Biochemist: Which surface of this Helicobacter acylphosphatase does the nanobody cover? Here are the sequences, each numbered sequentially rather than by an antibody scheme.

Target: MTYHILATGKVQGVGFRNMTERLAKLLNLKGTVQNLENGQVEIYINADEKDLESLKASLFEGNSKSRLDKLDCKVIDDIDFEDFVVLR

Starting nanobody: QVQLVESGGGLVQAGGSLRLSCTASGYSVSSLDVAWYRQAPGKERELVAAIFNSNSKAYADSVKGRFTISRDNTKNTVSLQMDSLKPEDTAVYYCNAHIQRRSGDGGSSFWGQGTQVTVSS

A model of the two together, with the target as the first chain:
């Protein structure tokens, strides 16, 4: 499945995208992560439900600098990603 | 700053082909991640295809095998070749680009103004 995820909180300028990349690669997931102009982080991810829940839990644990307040996740029509890419 | 201009849209019969182009100025397309999105009336904008500066690609399953994204560094363009077009491909198509590092801006993406694609049965 492909999930579209919007992360809200203190998520830009705090290593959140790099953390997301590390977690995605650990779980062997493909997709993208990028900062949006409104201050959110946008994630597209190919995952099953089990891996999605693992990713979400780890993102909420966060790093020493981030604070994740909310993840808005929805299933979208599948997108075939070849790799996990951080959009900088 | 990056400016993007889409071209190549139009009216075509089902089964036909169009080639969309996104021409960048102010930055080299070889250093950009470029994506095509589309938005049909009453629908949310959706990702159609992307080509990343690593040359890795993404395609929505609905277009995979019919659409091909490519980059031409000499013309500073990213193109979307759309074959076997269907009425459900009717939408405004937008190109979007990300540059590697943005300081002080909050966001890191740039959008074109869009080009209409209409596929008649």

Structural biologist: Mostly the target's acidic C-terminal stretch, D77 to R88, and the neighboring strand carrying T32 and Q34. The binder's CDR2 and adjoining framework form backbone hydrogen bonds with target D78, D80 and E82, while its L47 rests against target I79 and F81. All structures and binding outcomes here come from computation, not measurement.

Biochemist: The first trial is R101E, in CDR3, where the arginine only grazes target R88. What happens?

Structural biologist: The modelled interaction gets weaker, and the variant has no reliable placement. Glutamate might seem a natural partner for R88, but the sparse contacts don't explain the result.

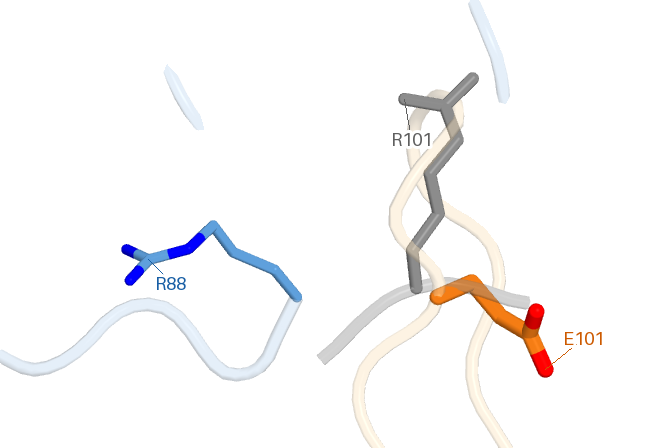
R101E near target R88, with the old side chain gray, the new one orange and target residues blue. Dashes in these pictures mark polar contacts in a single prediction; only those that persist from model to model count as bonds in the text.

Biochemist: And H98F? This CDR3 histidine hydrogen-bonds to target Q34 and lies against Q34 and L87.

Structural biologist: The calculation disfavors it and finds no convincing pose. Phenylalanine is larger and nonpolar, so it may fit this partly polar spot less well.

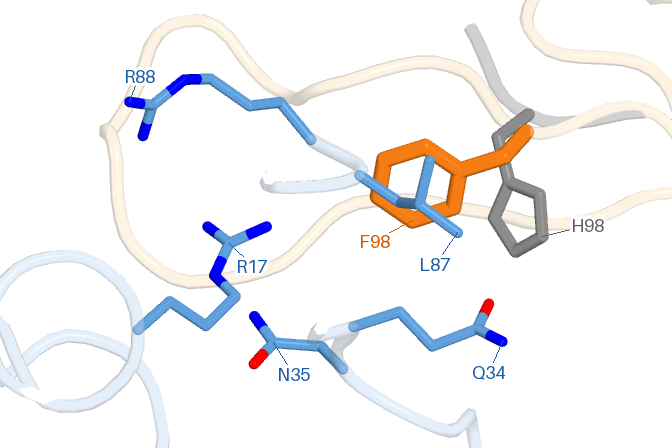
H98F overlaid on the earlier pose, with target Q34, L87 and R88.

Biochemist: Next is F52I/S108N. In CDR2, F52 covers target T32, V85 and L87; in CDR3, S108 brushes target R88.

Structural biologist: The pair is computed to be unfavorable, with an uncertain binding mode. Branched isoleucine may cover that patch less well than a flat ring, but the substitutions can't be judged separately.

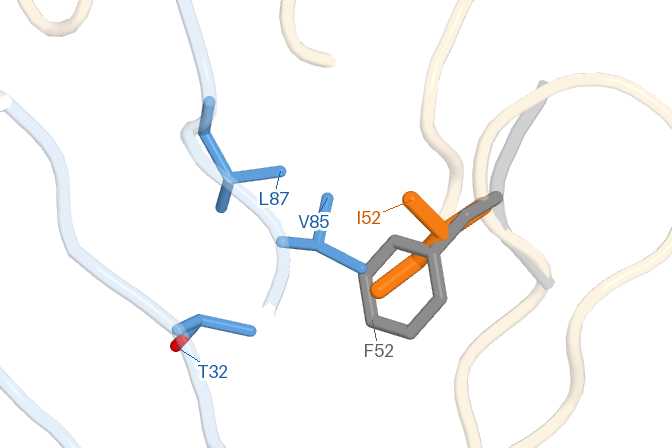
F52I superimposed on the earlier pose, with target T32, V85 and L87.

Biochemist: What about A58Y/R101T? A58, in CDR2, sits against target F81, and R101 has its slight contact with target R88.

Structural biologist: The modelled interaction weakens, and no dependable complex emerges. Tyrosine could crowd F81, though this trial can't assign blame.

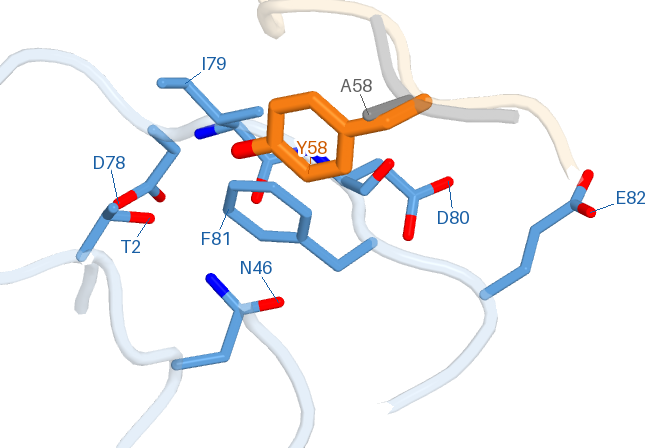
A58Y laid onto the earlier pose, with target D78 through E82.

Biochemist: S56Y enlarges a CDR2 serine that skims target E82, D83 and V85.

Structural biologist: It is disfavored by the calculation, which can't place the binder with confidence. Perhaps a large ring is hard to accommodate beside the paired backbones.

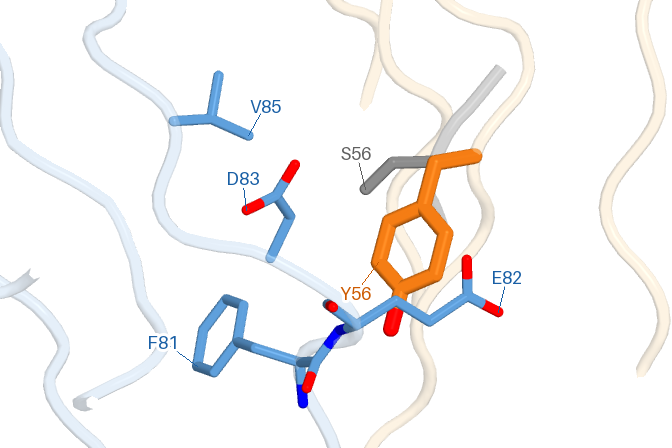
S56Y on the earlier pose, with target E82, D83 and V85.

Biochemist: How does A58Y fare alone, replacing the methyl group against target F81?

Structural biologist: It is computed to be unfavorable by itself, again without a trustworthy pose. A58 lies between binder K57 and Y59, which both hydrogen-bond to the target's backbone, so extra bulk plausibly pushes the chains apart.

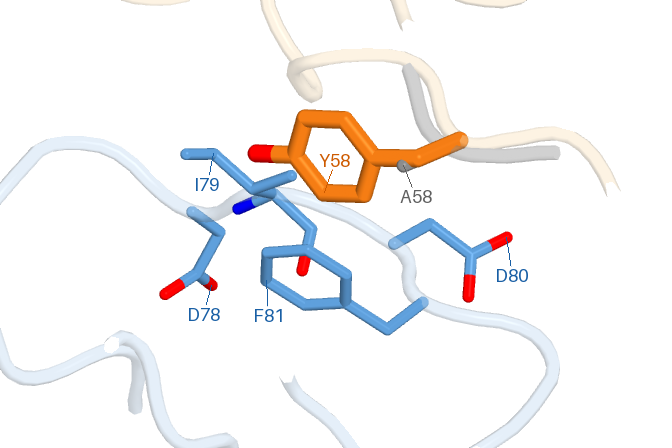
A58Y overlaid on the earlier pose, with target I79, D80 and F81.

Biochemist: Then S56T/A58T, at the serine near target E82, D83 and V85 and the alanine on target F81?

Structural biologist: The modelled interaction is weaker and the docking uncertain. Even a small branch may be too much here, although either threonine could be responsible.

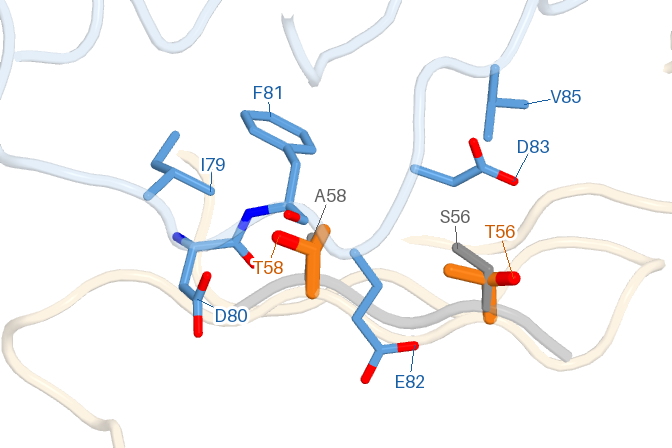
S56T/A58T superimposed on the earlier pose, with target F81, E82, D83 and V85.

Biochemist: G106Q adds a side chain in CDR3, where the glycine lightly touches target N35.

Structural biologist: The modelled interaction is essentially unchanged, so the starting design remains the incumbent. The glutamine finds no lasting partner and probably stays in solvent.

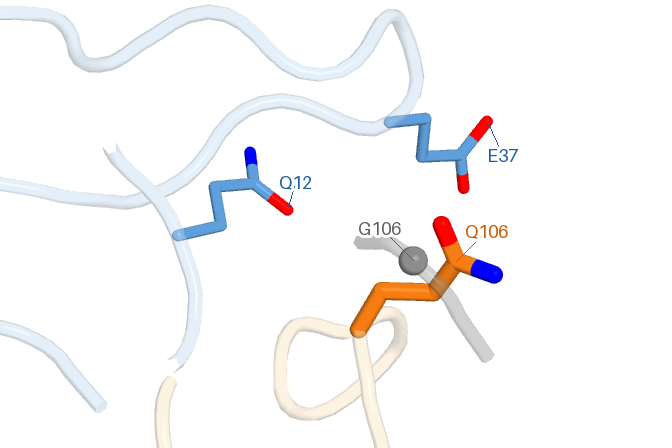
G106Q with target Q12 and E37.

Biochemist: What does H98R do to the histidine's hold on target Q34 and L87?

Structural biologist: The calculation disfavors it, leaving the pose unresolved. Arginine can donate hydrogen bonds too, so histidine's compact shape may matter more than that ability.

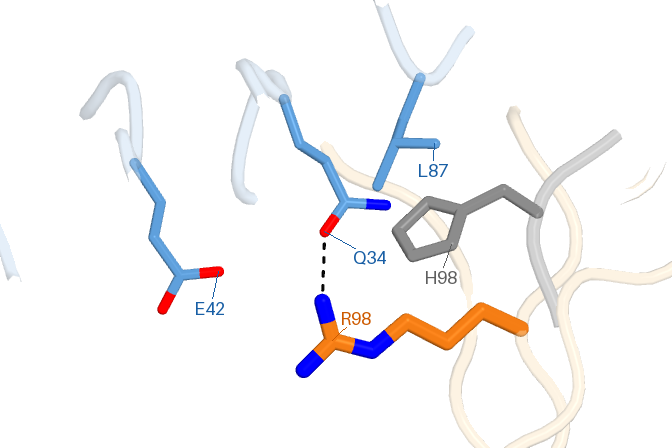
H98R with target Q34, E42 and L87.

Biochemist: Now D33F/H98S. D33, in CDR1, lies against target L87, and H98 against target Q34 and L87.

Structural biologist: Together they are computed to be unfavorable, with no credible placement. Both alter the packing around L87, one adding bulk and one removing it, and neither is isolated.

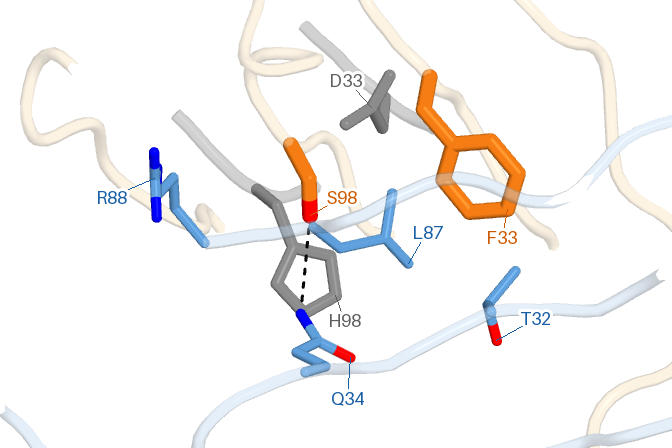
D33F/H98S with target T32, Q34, L87 and R88.

Biochemist: And A58F/S109T? The alanine meets target F81, while S109, in CDR3, is just within reach of target E37.

Structural biologist: The modelled interaction gets weaker, and the arrangement is uncertain. That fits crowding at binder position 58, as suspected for tyrosine, but says little about S109T alone.

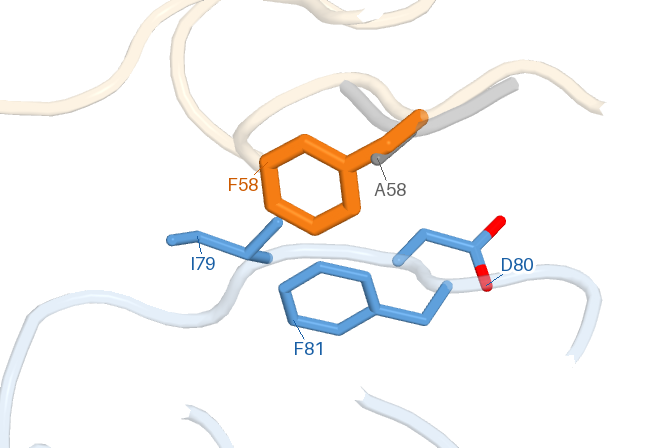
A58F laid onto the earlier pose, with target I79, D80 and F81.

Biochemist: A58G removes the methyl group that touches target F81.

Structural biologist: This too is disfavored by the calculation, with no settled pose. Glycine gives up that packing and loosens the backbone. Since larger residues also fare worse, alanine seems to be the size that fits.

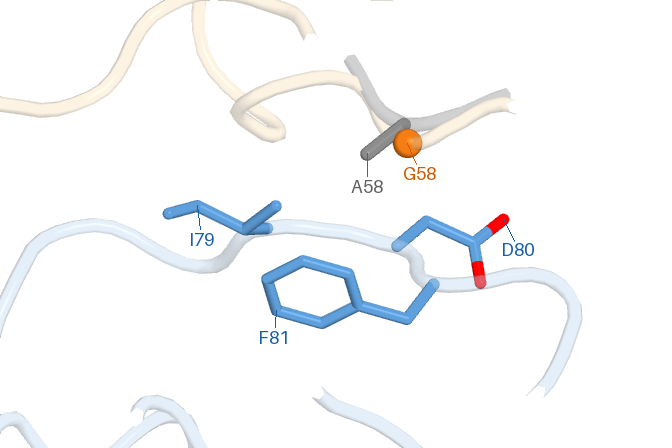
A58G with target I79, D80 and F81.

Biochemist: What about G107D, at a CDR3 glycine with no consistent target contact?

Structural biologist: It is computed to be unfavorable, and the binder isn't reliably positioned. Contacts offer no explanation; the loop may need glycine's flexibility.

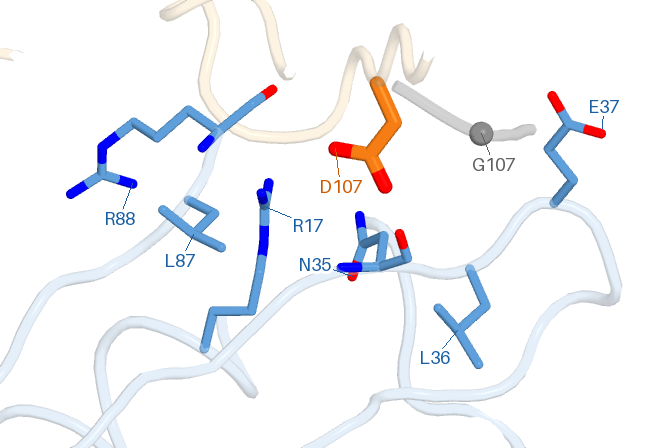
G107D overlaid on the earlier pose, with target N35, E37 and R88.

Biochemist: And R101T alone, replacing the arginine that grazes target R88?

Structural biologist: The modelled interaction weakens, with no dependable pose. Both glutamate and threonine fall short here, suggesting that arginine contributes something its faint contact doesn't reveal.

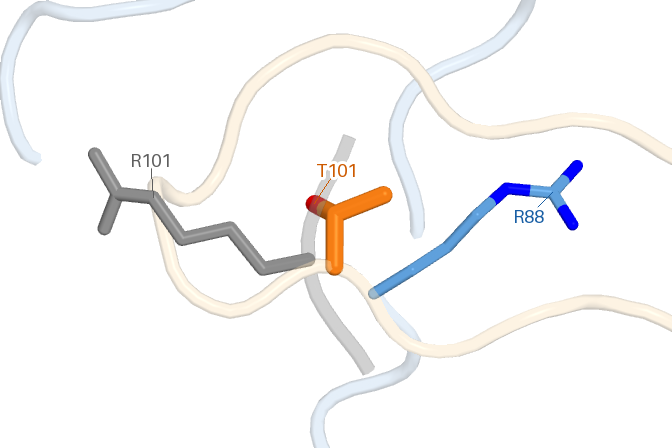
R101T beside target R88.

Biochemist: Next, Y59L in CDR2. The tyrosine's backbone hydrogen-bonds to that of target D80.

Structural biologist: The modelled interaction gets stronger, and this variant becomes the incumbent. Leucine keeps the same backbone bond, so the contacts don't account for the gain. The smaller side chain might help this segment settle.

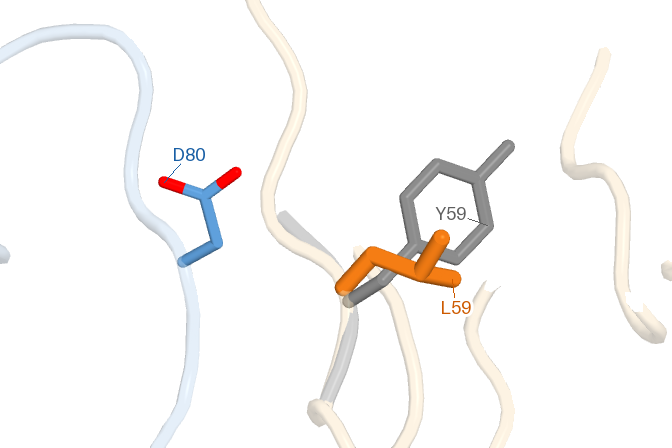
Y59L beside target D80.

Biochemist: On that background, F52Y adds a hydroxyl to the ring covering target T32, V85 and L87.

Structural biologist: The calculation favors it, and it is carried forward with Y59L. Tyrosine covers the same residues. Binder K57 now also packs against target E82, while binder H98 loses its hydrogen bond and packing with target Q34, so that bond appears dispensable. The ring probably preserves the fit, with the hydroxyl perhaps shifting the binder slightly.

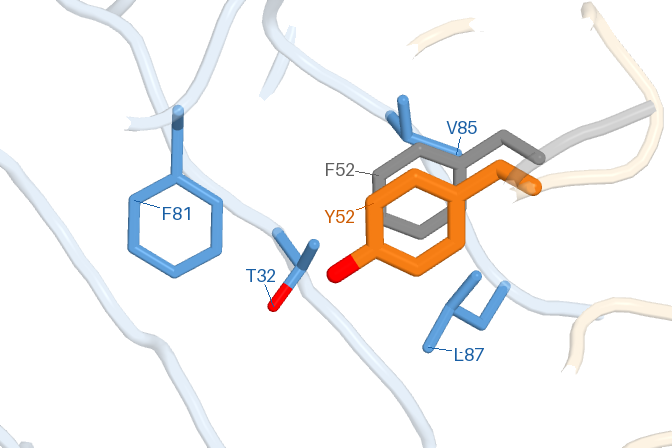
F52Y with target T32, F81, V85 and L87.

Biochemist: Then L59Y/H98R. In the incumbent, L59 pairs with target D80 through its backbone, and H98 rests against target L87 and R88.

Structural biologist: The pair is computed to be unfavorable, so the incumbent stays. Tyrosine keeps the backbone bond, and arginine hydrogen-bonds to target Q34 while touching L87. Binder K64 gains packing on target D80, but binder D33 loses target L87, binder L47 loses target F81, and the salt bridge from binder E44 to target K74 disappears. Those losses may outweigh the gains, though either substitution could cause them.

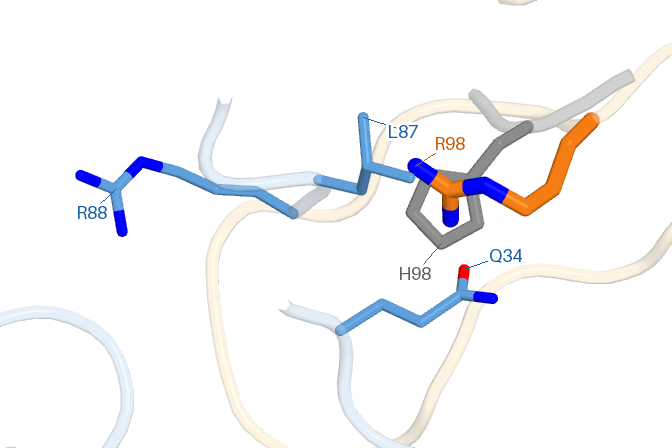
H98R with target Q34, L87 and R88.

Biochemist: What about G106A/S109T? Neither CDR3 residue touches the target consistently in the incumbent.

Structural biologist: The modelled interaction gets stronger, and both are kept. A106 brushes target Q12, N35 and E37, and T109 brushes target Q34. Such light contacts explain little. The pair may steady the loop, but neither earns the credit alone.

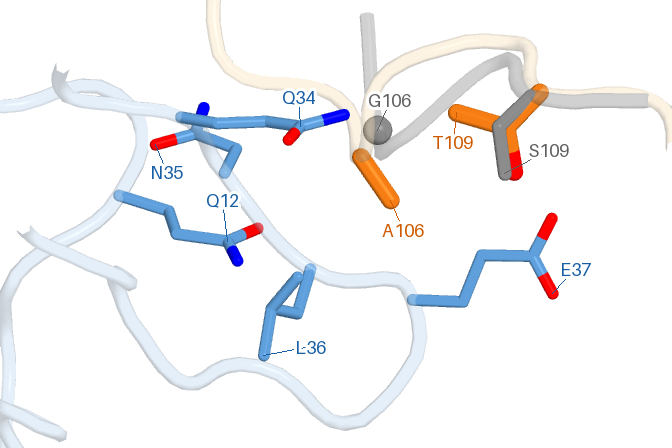
G106A/S109T with target Q12, Q34, N35 and E37.

Biochemist: Which design is best overall?

Structural biologist: The one carrying F52Y/Y59L/G106A/S109T. Its modelled interaction is far stronger than the starting design's, and its interface is predicted with confidence.

Final nanobody: QVQLVESGGGLVQAGGSLRLSCTASGYSVSSLDVAWYRQAPGKERELVAAIYNSNSKALADSVKGRFTISRDNTKNTVSLQMDSLKPEDTAVYYCNAHIQRRSGDAGSTFWGQGTQVTVSS

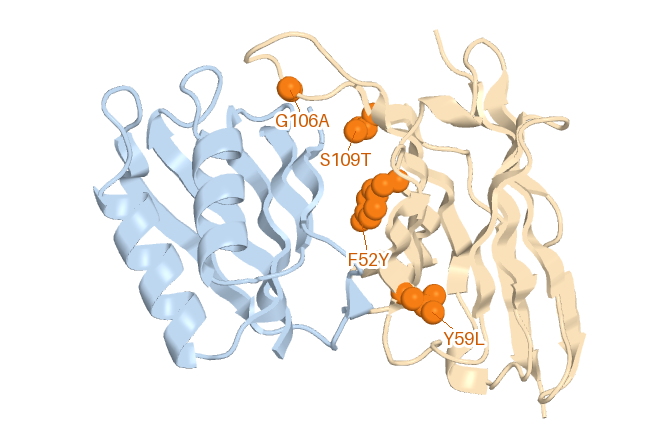
The final complex, with the target pale blue, the binder pale orange and the substituted side chains as orange spheres.

Biochemist: So what does this target want from a binder?

Structural biologist: The predictions favor backbone pairing along its C-terminal stretch: binder D61, L59, K57 and R101 with target D78, D80, E82 and R88, respectively. Binder E44 and K64 add salt bridges to target K74 and D80, and binder L47 covers target I79 and F81, though these positions go untested.

Among the binder side chains tried, the predictions favor an aromatic ring at 52, preferably tyrosine, over target T32, V85 and L87. They favor alanine at 58 against target F81, leucine over tyrosine at 59, histidine at 98 beside target L87, and arginine at 101. In CDR3, A106 and T109 are favored as a pair.

They argue against enlarging or removing the side chain at binder position 58, putting tyrosine at 56 or aspartate at 107, and trading established packing for one more hydrogen bond.